# Substitutions in a minibinder against a Streptomyces RidA family protein

The target is a RidA family protein from an unclassified Streptomyces.

Target sequence: MSGVRRISTGAPWEEAFGYSRAVELPNGLVLVAGCTSVINGEIAAGDPYEQTVNSFNVAFAALEQLGLGRDDVVRTRMYITHARDVDDVGRAHKELFDSVRPAASMIIVSGFVDPSLVVEVEVEAYREASES

Starting binder: GETIKMRLIEAYIKYLVENYDEPEEDVIEETFDRFSPSDAYLEDFIEYYGLEDFEEAKEKMYEFIKEVVRRLAREKAAR

Every structure and outcome here is computed, and none has been measured in an experiment.

## 1. Tyr15Gln/Phe35Leu

The binder's Tyr15, in helix 1, lies against target Asp47 and Pro48 and hydrogen-bonds to Asp85. Its Phe35, in helix 2, covers target Pro115 and Ser116. With both substituted, the starting design is predicted to remain by far the better binder.

The variant has no reliable placement on the target. Each substitution removes a ring beside a proline, a favorable pairing, so either could be responsible. The start stays as the working design.

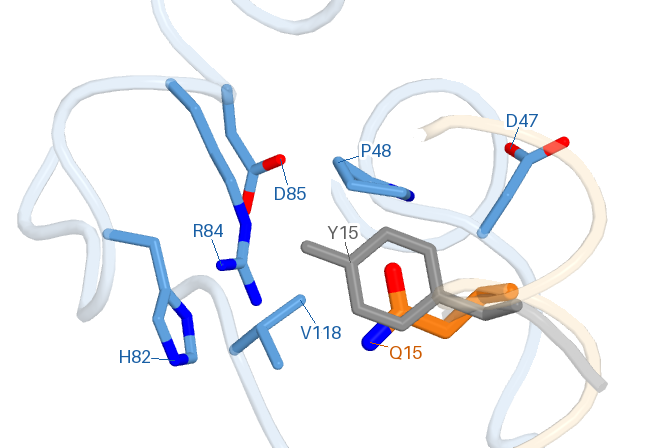
Tyr15Gln near target Asp47, Pro48 and Asp85, with the old side chain gray, the new one orange and target residues blue. Throughout, dashed lines are the polar contacts of just the one model drawn; the text follows the consensus of the predictions, so the two can differ.

## 2. Leu8Glu/Tyr15Trp/Leu16Tyr/Phe35Leu

Besides Tyr15 and Phe35, this changes two helix 1 leucines: Leu8, nestled against target Ile43, Ala45 and Ser116, and Leu16, which grazes target Arg84. After these substitutions, the binder is expected to bind much more loosely.

Again the docking is uncertain. A charge beside nonpolar Ile43 and Ala45 is plausibly costly, but the other changes prevent a firm assignment.

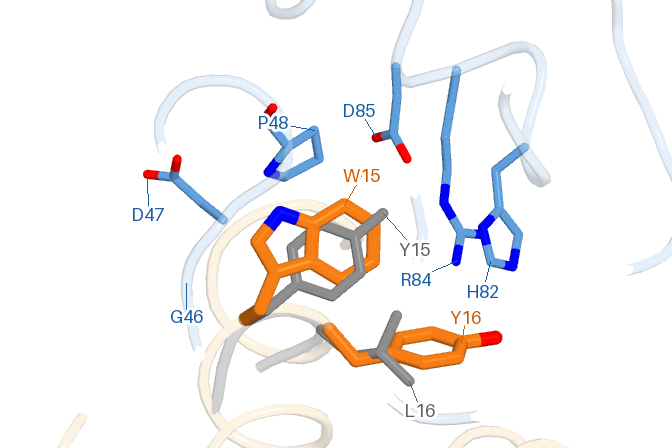
Tyr15Trp/Leu16Tyr laid onto the earlier pose, near target Asp47, Pro48, Arg84 and Asp85.

## 3. Ile4Lys/Glu67Arg

Ile4, in helix 1, only brushes target Glu42, while Glu67, in helix 4, has no lasting contact with the target. The pair probably leaves the binder holding on more tightly, according to the prediction.

Lys4 forms a salt bridge with Glu42, giving the acid a complementary partner. Arg67 stays off the interface, so the lysine is the likelier cause, although it is not tested alone. Both substitutions enter the working design.

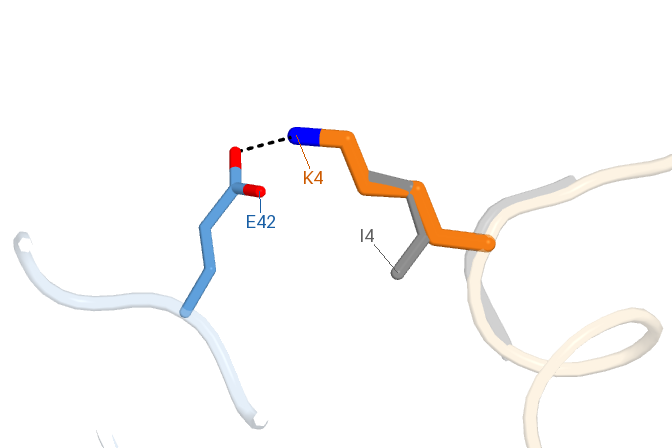
Ile4Lys beside target Glu42.

## 4. Leu8Ile/Phe35Glu

Leu8 sits against target Ile43, Ala45 and Ser116, and Phe35 against Pro115 and Ser116. Relative to the working design, predicted binding deteriorates sharply.

No dependable pose emerges. Isoleucine keeps the hydrophobicity but branches closer to the backbone, while glutamate puts a charge where a ring covered proline. The second looks more disruptive, though both may matter.

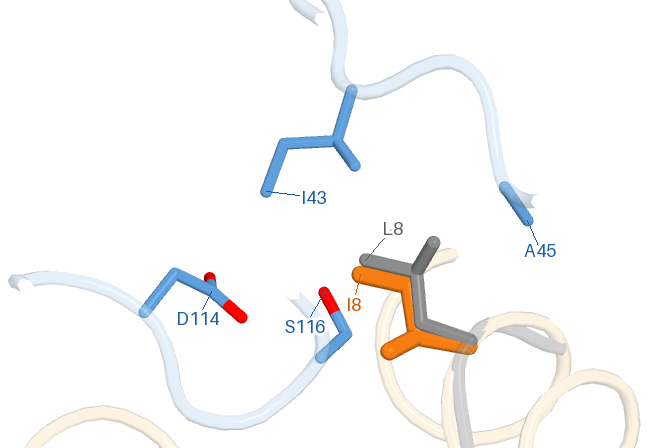
Leu8Ile laid onto the earlier pose, near target Ile43, Ala45 and Ser116.

## 5. Leu8Phe/Glu30Trp

This variant enlarges Leu8 at the target's Ile43 patch and replaces Glu30, which makes a salt bridge from helix 2 to target Arg84. The model says the interface weakens greatly.

It cannot place the binder with confidence. Phenylalanine may crowd the leucine's space, and tryptophan cannot supply the charge that paired with Arg84.

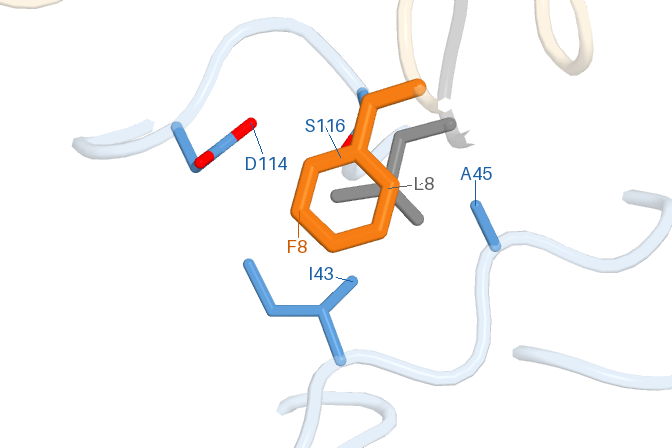
Leu8Phe near target Ile43, Ala45 and Ser116.

## 6. Tyr15Phe/Glu22Asp/Glu30Ser/Phe35Leu

Consider trimming Tyr15, which bonds to target Asp85; loop residue Glu22 and Glu30, both paired with target Arg84; and Phe35, over target Pro115. Computed affinity falls far below that of the working design.

The binding mode is unresolved. Losing a hydroxyl, shortening one acid, deleting another and removing a ring could each contribute.

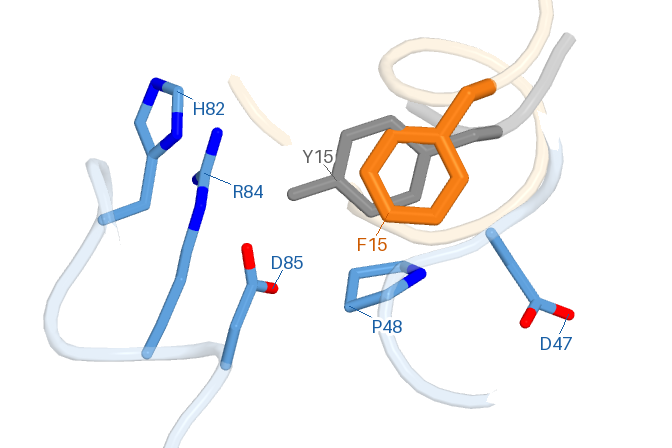
Tyr15Phe near target Asp47, Pro48 and Asp85.

## 7. Ala11Glu/Glu22Tyr

Ala11, in helix 1, just reaches target Ala45, and Glu22 has its salt bridge with target Arg84. If these substitutions go ahead, the working design is predicted to be outperformed.

Glu11 rests against Ala45, and Tyr22 hydrogen-bonds to Arg84, although binder Tyr20 loses its bond to target Asp85. With Glu30 still in place, Arg84 apparently does not need a second acid. The benefit cannot be split between the substitutions, and both carry forward.

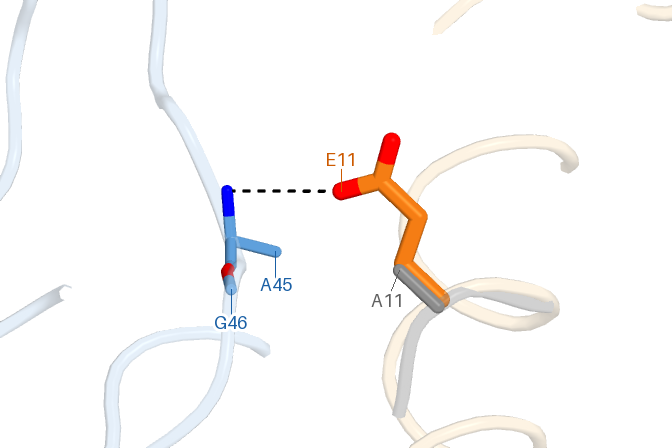
Ala11Glu beside target Ala45 and Gly46.

## 8. Glu11Tyr/Leu16Phe

Glu11 leans on target Ala45, and Leu16 is at the edge of target Arg84. After both become aromatic, the modelled binder likely binds far more loosely.

Yet new contacts appear: Tyr11 covers Ala45 and Gly46 and hydrogen-bonds to target Glu50, while Phe16 presses on Arg84. Binder Tyr12 meets target His82, and Glu30 trades its Arg84 salt bridge for a hydrogen bond to His82. The added bulk may be disturbing a more valuable arrangement around Arg84.

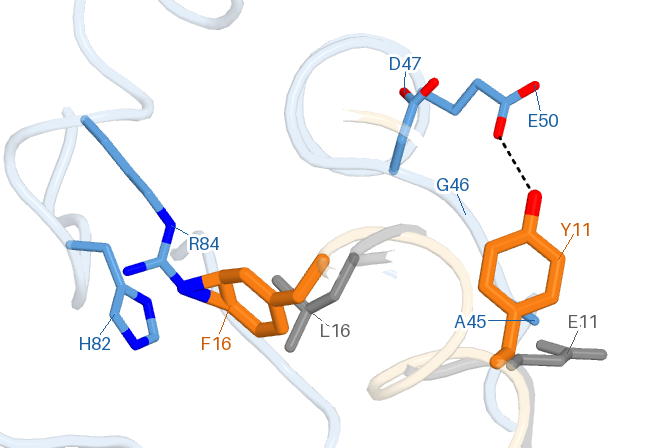
Glu11Tyr/Leu16Phe near target Ala45, Gly46, Glu50 and Arg84.

## 9. Lys4Arg/Glu11Gly/Tyr22Glu/Glu30Asp

Lys4 pairs with target Glu42, Glu11 touches target Ala45, and Tyr22 and Glu30 both engage target Arg84. In the prediction, these substitutions leave the binder gripping less tightly.

Arg4 touches Glu42 without a salt bridge, and Gly11 and Asp30 lose steady contact. Glu22 regains its Arg84 salt bridge and binder Tyr20 bonds to Arg84 and Asp85, but this seemingly fails to compensate. Keeping a charge does not guarantee keeping its geometry.

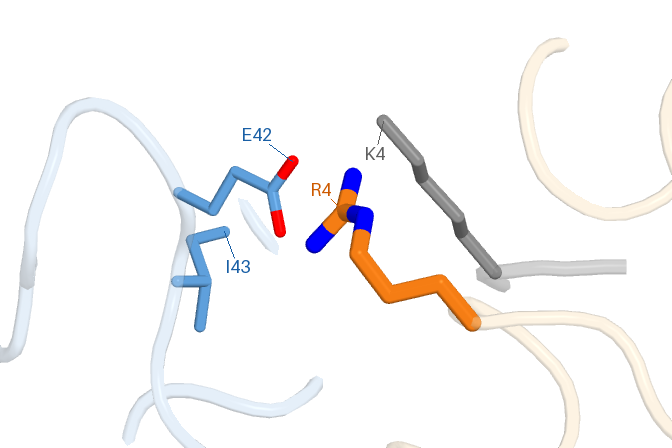
Lys4Arg beside target Glu42 and Ile43.

## 10. Glu11Arg/Glu25Asp/Glu30Asp/Ala78Arg

Glu11 contacts target Ala45 and Glu30 pairs with target Arg84. Glu25 in helix 2 and Ala78 in helix 4 have no stable target partner. Against the working design, computed binding declines.

Arg11 still meets Ala45, Asp25 and Arg78 stay clear, and this time Asp30 keeps the salt bridge. Binder Tyr22 loses its bond to Arg84, but otherwise the contacts explain little.

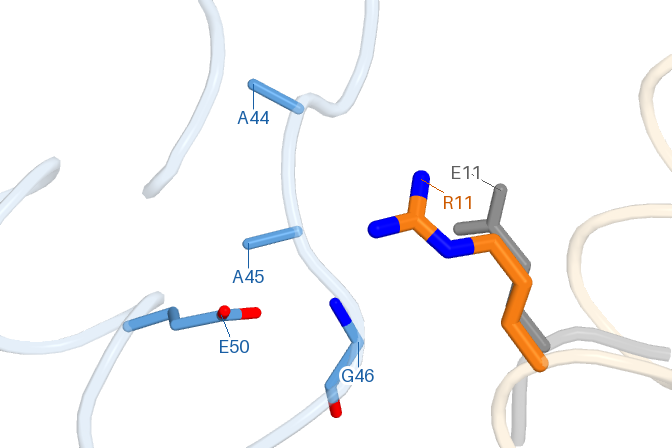
Glu11Arg near target Ala45, Gly46 and Glu50.

## 11. Glu30Gln/Phe35Leu

Both positions are in helix 2, with Glu30 facing target Arg84 and Phe35 covering target Pro115 and Ser116. The model says this pair severely weakens the interface.

No trustworthy complex results. Glutamine keeps the length without the charge, and leucine keeps the hydrophobicity without the flat ring. Every variant containing Leu35 has lacked a clear pose, which suggests the ring matters, though that substitution never appears alone.

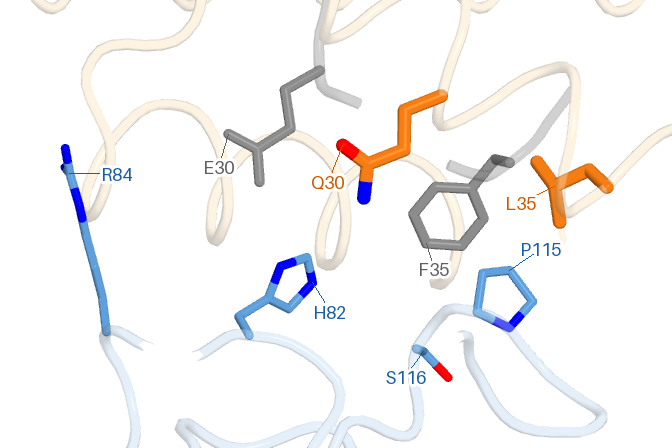
Glu30Gln/Phe35Leu near target Arg84, Pro115 and Ser116.

## 12. Tyr20Lys/Tyr41Met

Consider replacing loop residue Tyr20, which lies against target Arg84, and helix 3 residue Tyr41, which covers target Asp114 and Pro115 and hydrogen-bonds to Asp114. Predicted affinity drops steeply.

The binder's position becomes uncertain. Methionine offers neither the ring nor the hydroxyl of Tyr41, and lysine may be a poor neighbor for Arg84 despite the acids nearby.

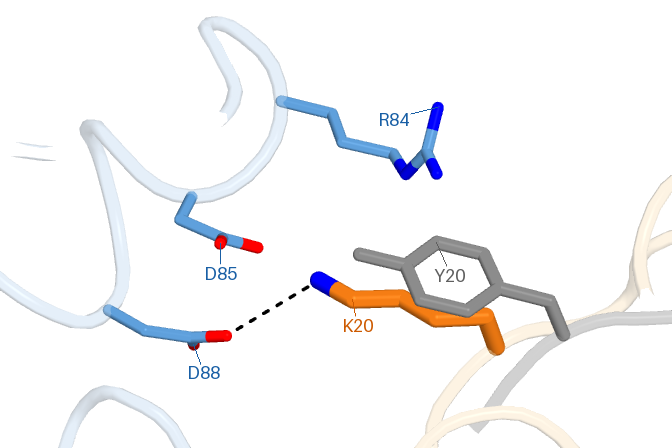
Tyr20Lys near target Arg84, Asp85 and Asp88.

## 13. Leu8Gln/Glu11Val

Leu8 contacts target Ile43, Ala45 and Ser116, while Glu11 shares Ala45. If both are substituted, the working design is expected to remain the better binder.

Gln8 keeps Ala45 and Ser116 but gives up Ile43, and Val11 meets Ala45 and Gly46. Binder Tyr22 also loses its bond to target Arg84. Extra nonpolar surface at position 11 apparently cannot replace what leucine provides.

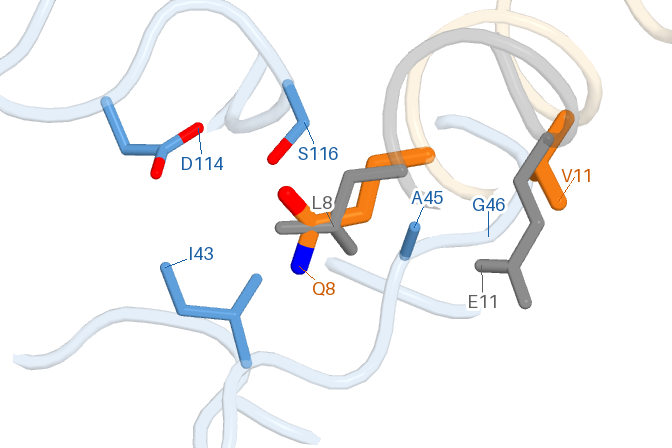
Leu8Gln/Glu11Val near target Ile43, Ala45, Gly46 and Ser116.

## 14. Glu11Ala/Asn19His/Phe35Tyr/Pro37Ala

Glu11 rests on target Ala45, and Phe35 on target Pro115 and Ser116. Asn19 in helix 1 and Pro37 in helix 2 make no persistent target contact. After these substitutions, the binder is predicted to bind tighter.

Tyr35 preserves the ring's contacts and adds a hydrogen bond to Ser116, as does binder Tyr41. His19 skims target Asp47 and Asp88, Ala11 returns to a light touch on Ala45, and Ala37 stays away. The new hydroxyl is an attractive explanation, though alanine could also steady helix 2, and neither is isolated. All four join the working design.

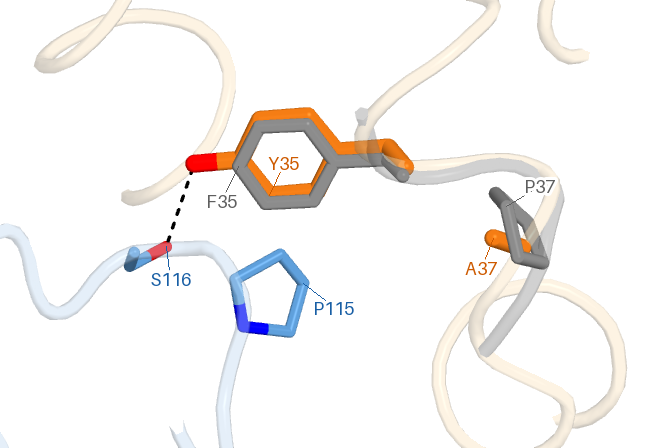
Phe35Tyr/Pro37Ala near target Pro115 and Ser116.

## 15. Tyr20Arg/Glu30Gly

Tyr20 lies along target Arg84 and hydrogen-bonds to its backbone, while Glu30 pairs with its side chain. The modelled result is probably a looser hold on the target.

Arg20 keeps those contacts and adds salt bridges to target Asp85 and Asp88. However, Gly30 contacts nothing steadily, and binder Tyr12 and Tyr22 both lose their bonds to Arg84, with Tyr12 switching to target His82. The network around Arg84 seems worth more than the new ion pairs, and glycine may also destabilize the helix.

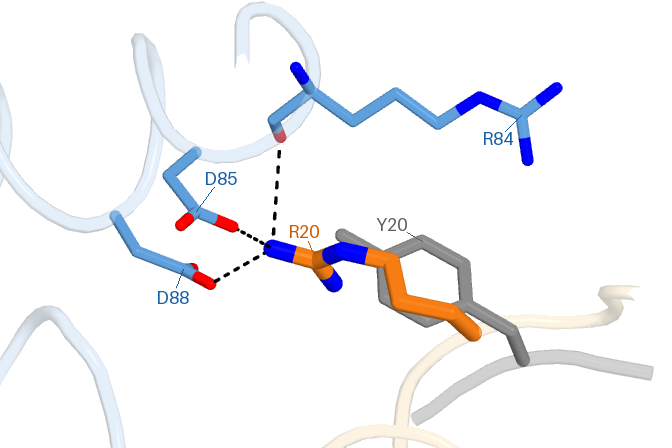
Tyr20Arg near target Arg84, Asp85 and Asp88.

## 16. Leu8Asn/Tyr12Lys/Tyr22Met/Tyr35Phe

Leu8 occupies the target's Ile43 patch. Tyr12, in helix 1, touches target Val118 and, like Tyr22, bonds to Arg84, while Tyr35 bonds to Ser116. Relative to the working design, predicted binding deteriorates badly.

Asn8 retains only Ser116, Lys12 and Met22 make glancing contacts, and Phe35 keeps its packing without the hydrogen bond. Binder Lys4 loses its salt bridge, and binder Arg34 its bonds to the target backbone at Pro115 and Leu117. These widespread losses probably outweigh the few contacts gained elsewhere.

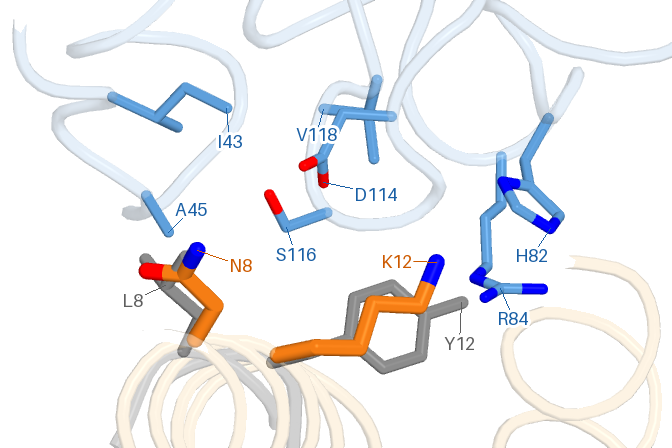
Leu8Asn/Tyr12Lys near target Ile43, Ala45, His82, Arg84, Ser116 and Val118.

## 17. Leu16Ile/His19Pro/Tyr35Phe/Tyr41Ile

Leu16 lightly touches target Arg84, and His19 target Asp47 and Asp88. Tyr35 and Tyr41 both bond to target Ser116, and Tyr41 also to Asp114. The model says the interface becomes much weaker.

The binder shifts. Ile16 now meets target Asp47, Pro48, Val118 and Arg84, but binder Leu8, Tyr12 and Tyr15 each lose contacts. Pro19 disengages, and Phe35 and Ile41 touch Pro115 with no hydroxyls to offer. The missing hydrogen bonds and a proline in helix 1 could both favor this displacement.

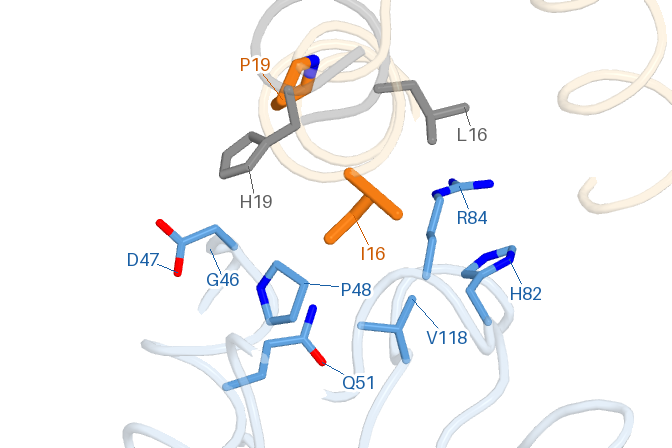
Leu16Ile/His19Pro near target Asp47, Pro48, Arg84 and Val118, with the old binder laid onto the new pose.

## 18. Leu8Gln/Tyr20Gln/Tyr22Trp/Tyr35His

Consider changing Leu8 at target Ile43, Ala45 and Ser116, Tyr20 and Tyr22 at target Arg84, and Tyr35 at target Pro115 and Ser116. Expected affinity is greatly lowered.

Gln8 keeps Ile43 and makes a backbone hydrogen bond with Ser116, but leaves Ala45. Gln20 reaches target His82, Arg84 and Asp85, Trp22 moves to His82, and His35 still touches Pro115 and bonds to Ser116. Binder Tyr12 and Glu30 lose their polar links to Arg84, so the new contacts again appear to be a poor exchange.

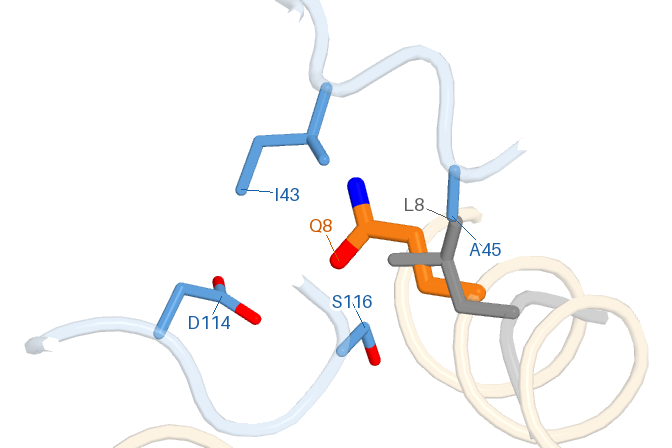
Leu8Gln near target Ile43, Ala45 and Ser116.

## What this target wants

The best design is variant 14, which differs from the start by Ile4Lys/Asn19His/Glu22Tyr/Phe35Tyr/Pro37Ala/Glu67Arg. It is predicted to bind far better than the start, with a confidently modelled interface.

Final binder: GETKKMRLIEAYIKYLVEHYDYPEEDVIEETFDRYSASDAYLEDFIEYYGLEDFEEAKEKMYEFIKRVVRRLAREKAAR

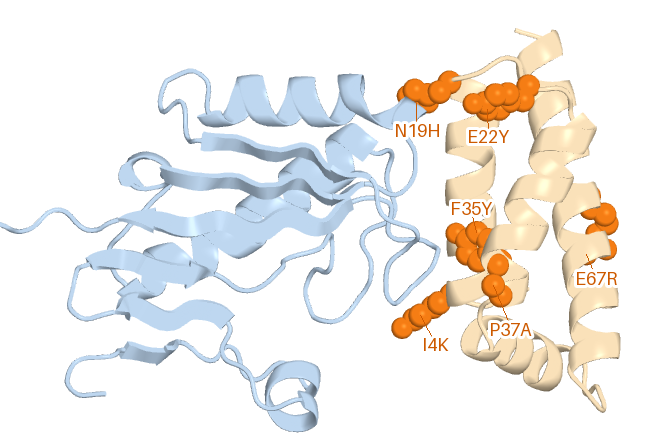
The final complex, with the target pale blue, the binder pale orange and side chains that differ from the start as orange spheres.

Because substitutions come in groups, the preferences at individual positions are inferences. Along helix 1, the predictions favor Lys4 opposite target Glu42, Leu8 against Ile43 and Ala45, and Tyr15 at Asp47, Pro48 and Asp85. Binder position 11 accepts alanine or glutamate.

Around target Arg84, they favor the charge and reach of binder Glu30, supported by tyrosines at 12, 20 and 22. At the target's Asp114 to Leu117 loop, they favor Tyr35 and Tyr41, whose rings cover Pro115 while their hydroxyls make hydrogen bonds. Binder Arg34 and Ser38 also contact this loop, but neither is varied.

The predictions argue against replacing Leu8, removing the rings at 35 or 41, and shortening or neutralizing Glu30. They also disfavor new contacts that come at the expense of the network around target Arg84.